Designing a minibinder against Ten1

The chemical problem at this site is to cover exposed hydrophobic side chains while satisfying the polar groups and loop backbone beside them. The target is Ten1, a subunit of the telomere-associated CST complex, from Teratosphaeriaceae fungi, and the binder is a 72-residue helical protein. Every structure and binding effect here comes from a prediction model, not from measurement.

Target sequence: MPEPSRLVKLGQLHQIDKGSKVRFLACVHNYDGQTARLTLKDRYPATSPGTPTAIVSIHGVIDGMNHELLETGAWLNVMGYVRSSPPDLVTSKPNRSKTARLTYIEATMIWSAGAIKLDVYQAAVTSLQETATIEPPD

Starting binder, the initial lead: NNYMAALLKYMSPEDAYKDVESFLQMAAFTFPEYKDEFKSLRKQVKKLRKSGSKDLKKLLKIAQKAERIVFQ

The first step changes aspartate 15, in the binder's second helix, to arginine. The aspartate grazes the target's Ala115 and Lys117. The predicted verdict is essentially unchanged binding. The arginine rests on target Gly114 and the binder shifts, with gains and losses elsewhere that may cancel. The starting design remains the current lead.

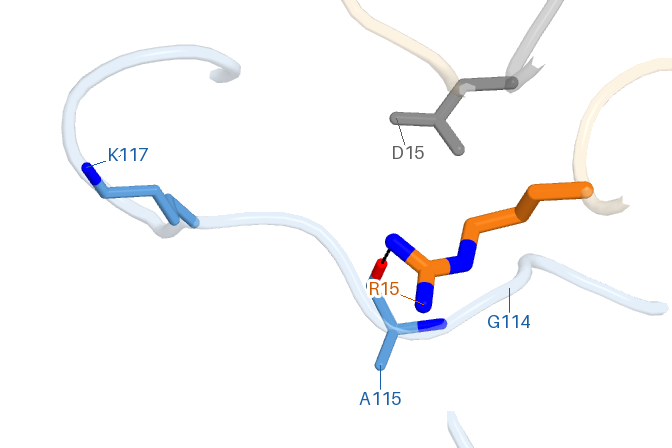
Aspartate 15 to arginine near target Gly114, Ala115 and Lys117, with the old side chain gray, the new one orange and target residues blue. These views use one predicted model apiece and draw its polar contacts as dashes; only those that persist from model to model count as bonds in the text.

Next come leucine 7 to glutamate, methionine 26 to leucine and phenylalanine 29 to leucine. In the first helix, Leu7 lies against target Tyr121 and Ala124. In the second, Met26 covers target Gly64, Met109 and Trp111, and Phe29 meets Asp63 and Gly64. When you put these in, predicted affinity falls, and no reliable pose emerges. A carboxylate on a hydrophobic patch is a plausible cost, but the changes cannot be separated.

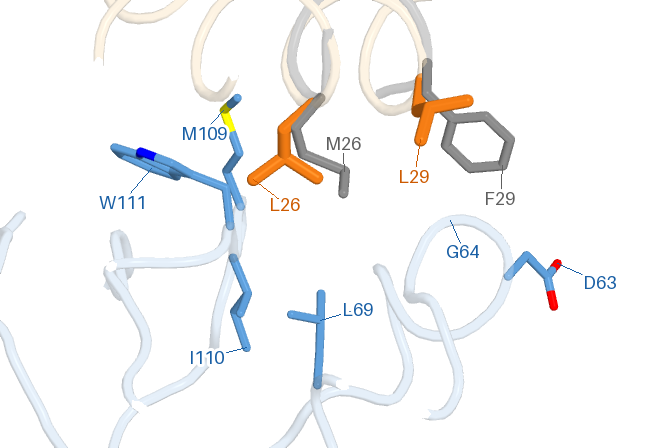
Methionine 26 and phenylalanine 29 to leucine, overlaid on the earlier pose near target Asp63, Gly64, Met109 and Trp111.

Phenylalanine 23 to valine alters a second-helix residue that sits on target Met109 and Trp111. Engineered into the current lead, it roughly preserves modelled binding. Valine reaches only Trp111, while binder Ser22 and Glu67 gain hydrogen bonds to target Trp111 and Ser5 respectively, perhaps compensating. It is not kept.

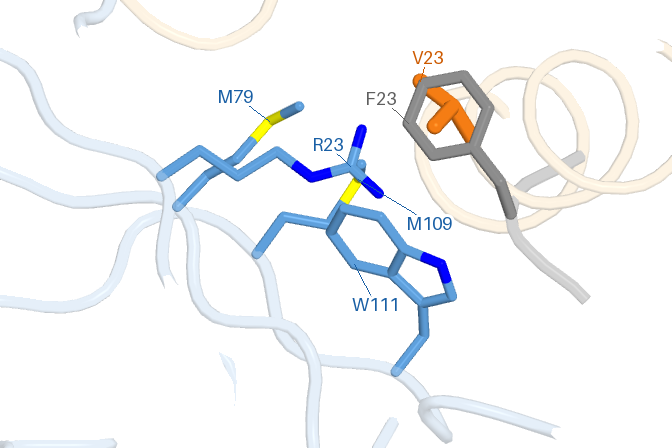
Phenylalanine 23 to valine near target Met109 and Trp111.

Now take methionine 4 to glutamine, in the first helix, where the methionine just brushes target Arg23. The predicted call is reduced binding, and the model cannot place the binder with confidence. So faint a contact does not explain the loss.

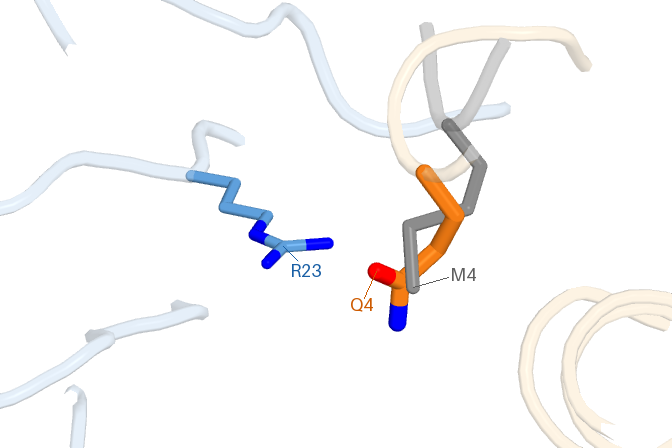
Methionine 4 to glutamine beside target Arg23.

Phenylalanine 29 to methionine replaces the ring lying on target Asp63 and Gly64. This variant seems, in the model, to bind about as strongly as the current lead, which stays. Methionine keeps the Gly64 contact, suggesting that an aromatic ring is not essential here.

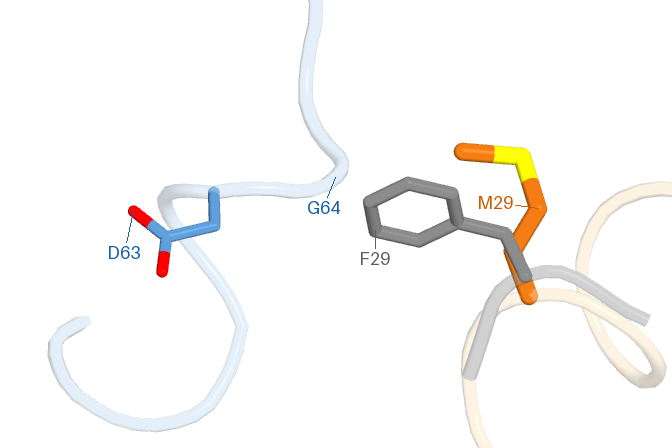
Phenylalanine 29 to methionine by target Asp63 and Gly64.

Another step pairs alanine 6 to arginine with tyrosine 10 to phenylalanine. Ala6 touches target Leu128, and Tyr10, in the loop after the first helix, lies along target Val120, Ala123, Ala124 and Ser127. The computed verdict is reduced binding, without a dependable pose. Arginine may fit poorly against Leu128, though the lost hydroxyl could also matter.

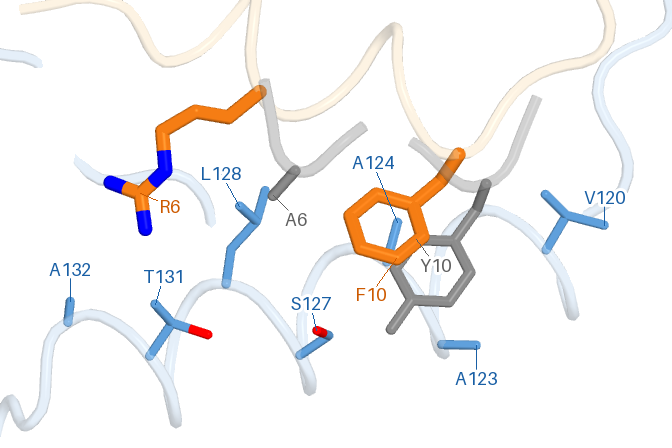
Alanine 6 to arginine and tyrosine 10 to phenylalanine near target Val120, Ala124, Ser127 and Leu128.

Then come leucine 7 to methionine, phenylalanine 23 to tryptophan and glutamate 67 to aspartate. Leu7 meets target Tyr121 and Ala124, Phe23 meets Met109 and Trp111, and Glu67, in the fourth helix, has no steady partner. With these in place, predicted affinity falls. The placement is too uncertain to read contacts from, so crowding by tryptophan is only a guess.

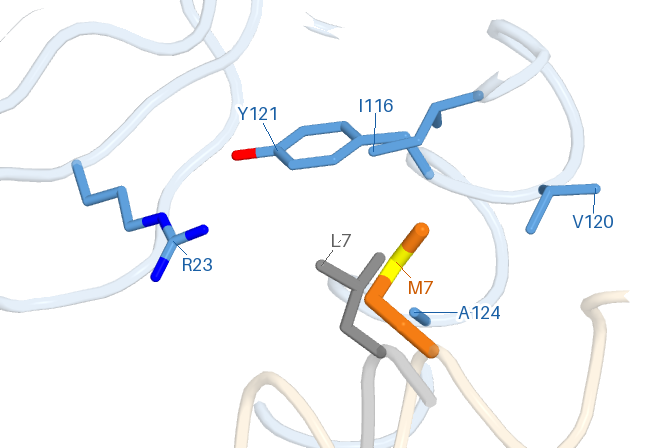
Leucine 7 to methionine near target Ile116, Tyr121 and Ala124.

Aspartate 19 to threonine alters a second-helix residue that presses against target Ile116. Introduced alone, it greatly tightens predicted binding. Threonine lightly touches target Asn77 and the stretch from Trp111 to Gly114. The binder shifts, its Tyr3 hydrogen-bonding to Asn77 and its Met11 reaching Ala113. Removing a charge from beside a hydrophobic side chain probably allows better seating. This becomes the current lead.

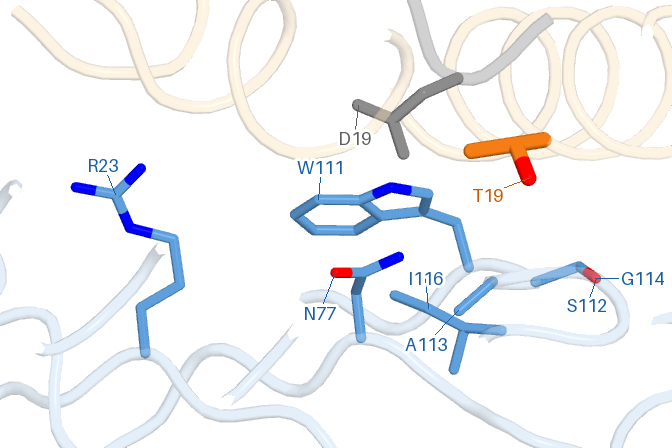
Aspartate 19 to threonine near target Asn77, Trp111, Ala113 and Ile116.

On that background come tyrosine 10 to aspartate and aspartate 15 to serine. Tyr10 rests on target Val120, while Asp15 contacts Gly114 and Ala115, hydrogen-bonding to the latter's backbone. The predicted call is greatly enhanced binding. Serine keeps that bond, Asp10 skims target Lys117 and Val120, and binder Tyr3 gains packing and a hydrogen bond with target Tyr121. The smaller side chains may let the first helix settle, though neither can be credited alone. Both are carried forward.

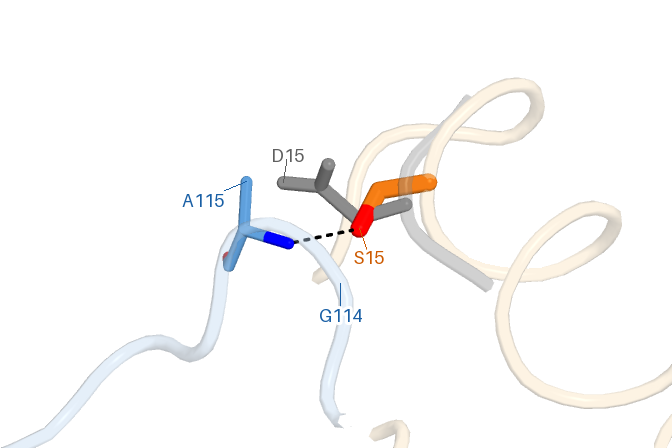
Aspartate 15 to serine beside target Gly114 and Ala115.

The next step combines asparagine 2 to serine, threonine 30 to serine and lysine 39 to glutamate. Near the binder's N-terminus, Asn2 grazes target Leu128. Thr30, in the second helix, hydrogen-bonds to the target's Thr108 backbone and touches Met109, while Lys39, in the third, has no steady contact. The variant is predicted to bind more strongly than the current lead, and replaces it. Both serines keep the old contacts, while binder Thr19 now packs against target Ala113 and binder Phe31 against Met79. Which change is responsible is unclear.

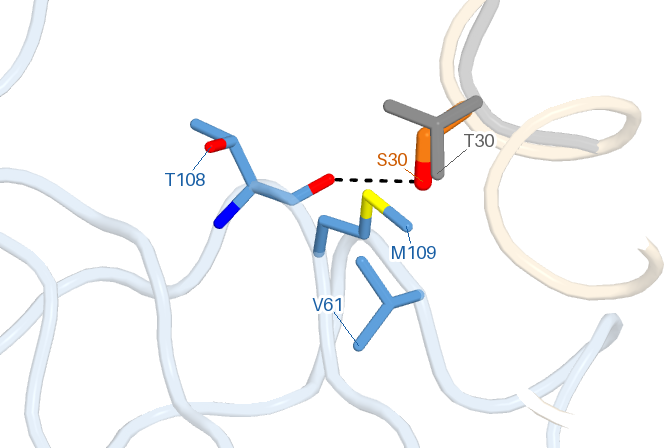
Threonine 30 to serine near target Val61, Thr108 and Met109.

Serine 15 to histidine replaces the residue bonded to the target's Ala115 backbone. The predicted verdict is reduced binding. Histidine touches Ala115 without the hydrogen bond, and binder Thr19 and Ser22 lose their packing on target Ala113 and Ser112. Arginine was tolerated here in the starting design, so the cost probably reflects the lost bond in this pose more than size alone.

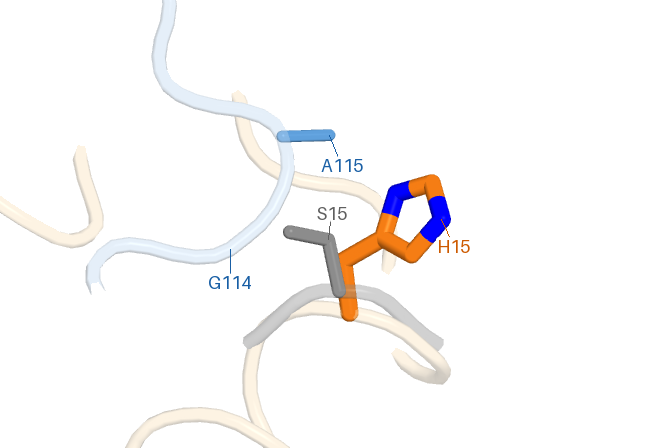
Serine 15 to histidine beside target Gly114 and Ala115.

Serine 2 to alanine is then paired with leucine 7 to phenylalanine. Ser2 brushes target Leu128, and Leu7 now nestles among target Asn77, Ala113, Ile116 and Tyr121. When you make both changes, predicted affinity falls sharply. The new residues keep the same partners, but binder Tyr3 loses its packing on Asn77 and its bond to Tyr121, and Thr19 leaves Ala113. The ring may be wedging the surfaces apart.

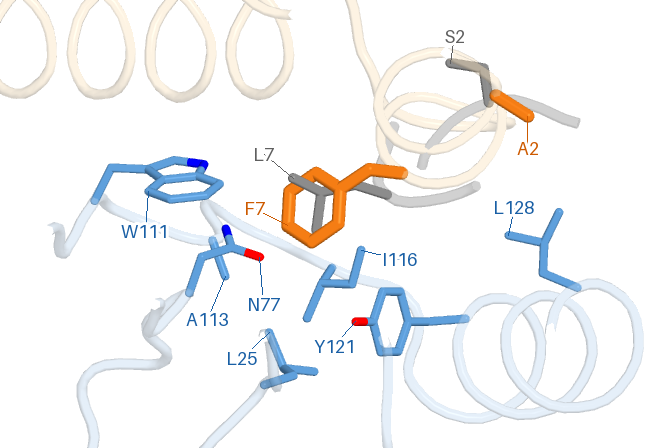
Leucine 7 to phenylalanine and serine 2 to alanine near target Asn77, Ile116, Tyr121 and Leu128.

Next are lysine 9 to arginine, phenylalanine 23 to leucine and isoleucine 69 to arginine. The loop residue Lys9 lies on target Val120, Phe23 on Met109 and Trp111, and Ile69, in the fourth helix, grazes Pro2. Together they loosen modelled binding. Arg9 only skims Val120, Leu23 loses Met109, and Arg69 finds no steady partner. Thinner packing may be the cause, but valine at 23 gave up Met109 harmlessly earlier, so leucine cannot simply be blamed.

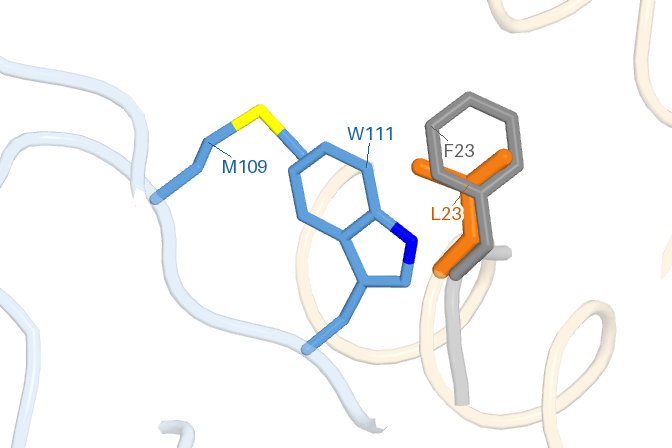
Phenylalanine 23 to leucine by target Met109 and Trp111.

Now consider leucine 7 to phenylalanine alone, in the pocket of target Asn77, Ala113, Ile116 and Tyr121. The predicted call is greatly reduced binding, so this change needs no help from alanine 2 to do harm. The ring keeps leucine's neighbors, but binder Tyr3 again loses its bond to Tyr121 and Thr19 its contact with Ala113. The pocket apparently cannot take a ring without disturbing the surrounding contacts.

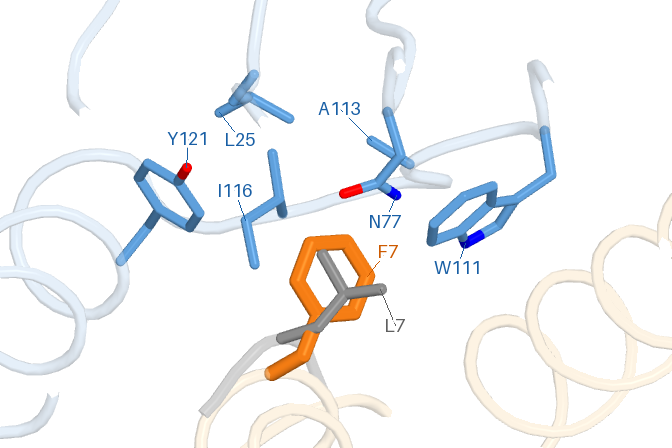
Leucine 7 to phenylalanine among target Asn77, Ala113, Ile116 and Tyr121.

Leucine 7 to threonine, in that same pocket, comes with phenylalanine 23 to tyrosine, over target Met109 and Trp111. This variant is expected to bind far less strongly than the current lead. Tyr23 keeps both contacts, but Thr7 gives up the pocket for a hydrogen bond to target Arg23, and binder Tyr3 loses its bonds to Asn77 and Tyr121. Threonine is probably too short and polar, although it is not tested alone.

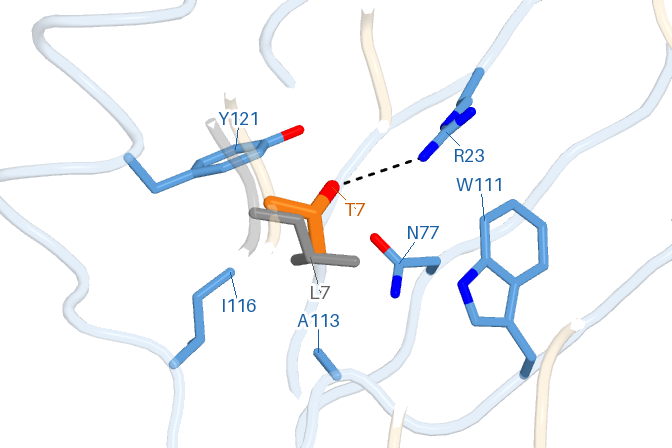
Leucine 7 to threonine near target Arg23, Asn77, Ile116 and Tyr121.

Leucine 7 to tyrosine is combined with lysine 9 to phenylalanine and isoleucine 69 to glutamine. The old residues touch the target's Tyr121 pocket, Val120 and, faintly, Pro2, respectively. The computed verdict is greatly reduced binding. Tyr7 hydrogen-bonds to target Asn77 and the Ala113 backbone, but Phe9 and Gln69 make no steady contact, and binder Thr19, Met26 and Ser30 each lose packing. This fits the idea that a ring at 7 disturbs the seating, though the other changes may contribute.

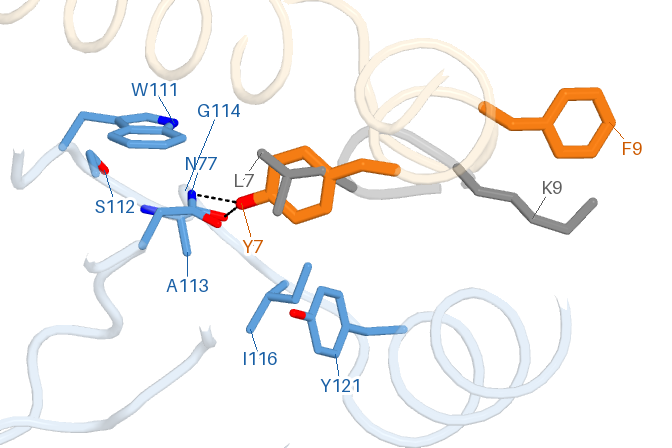
Leucine 7 to tyrosine and lysine 9 to phenylalanine near target Asn77, Ala113, Ile116 and Tyr121.

The best design overall carries Ser2, Asp10, Ser15, Thr19, Ser30 and Glu39. It is predicted to bind far better than the start, with a confidently modelled interface.

Final sequence: NSYMAALLKDMSPESAYKTVESFLQMAAFSFPEYKDEFESLRKQVKKLRKSGSKDLKKLLKIAQKAERIVFQ

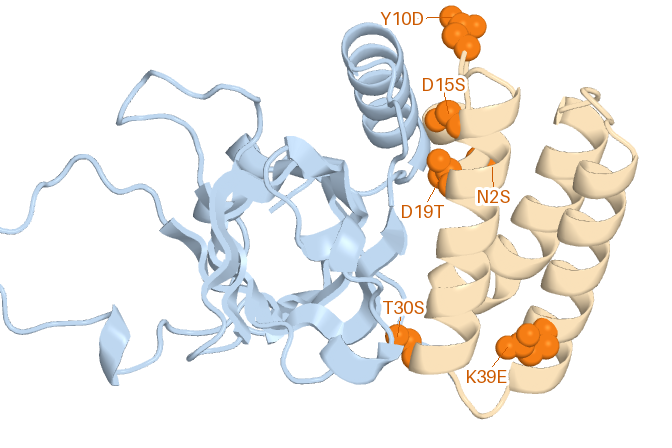
The final complex, with the target pale blue, the binder pale orange and side chains that differ from the start as orange spheres.

The predictions favor a binder that covers two hydrophobic regions. At the target's Ile116 and Tyr121, they favor leucine at binder position 7, with Tyr3 hydrogen-bonding to target Asn77 and Tyr121. Across the target's Met79, Met109 and Trp111, the nonpolar binder residues Phe23, Met26, Phe31, Val70 and Phe71 supply the packing, with Phe29 beside them on Gly64. Positions 23 and 29 tolerated valine and methionine, respectively, in the starting design.

Around this packing, the predictions favor small, neutral polar side chains: threonine at 19, and serines at 15, 22 and 30 bonding to the target backbone at Ala115, Ser112 and Thr108. They disfavor aspartate at 19, histidine at 15, glutamine at 4 and a ring at 7, and above all they favor leaving the fit around binder Tyr3 and Leu7 undisturbed.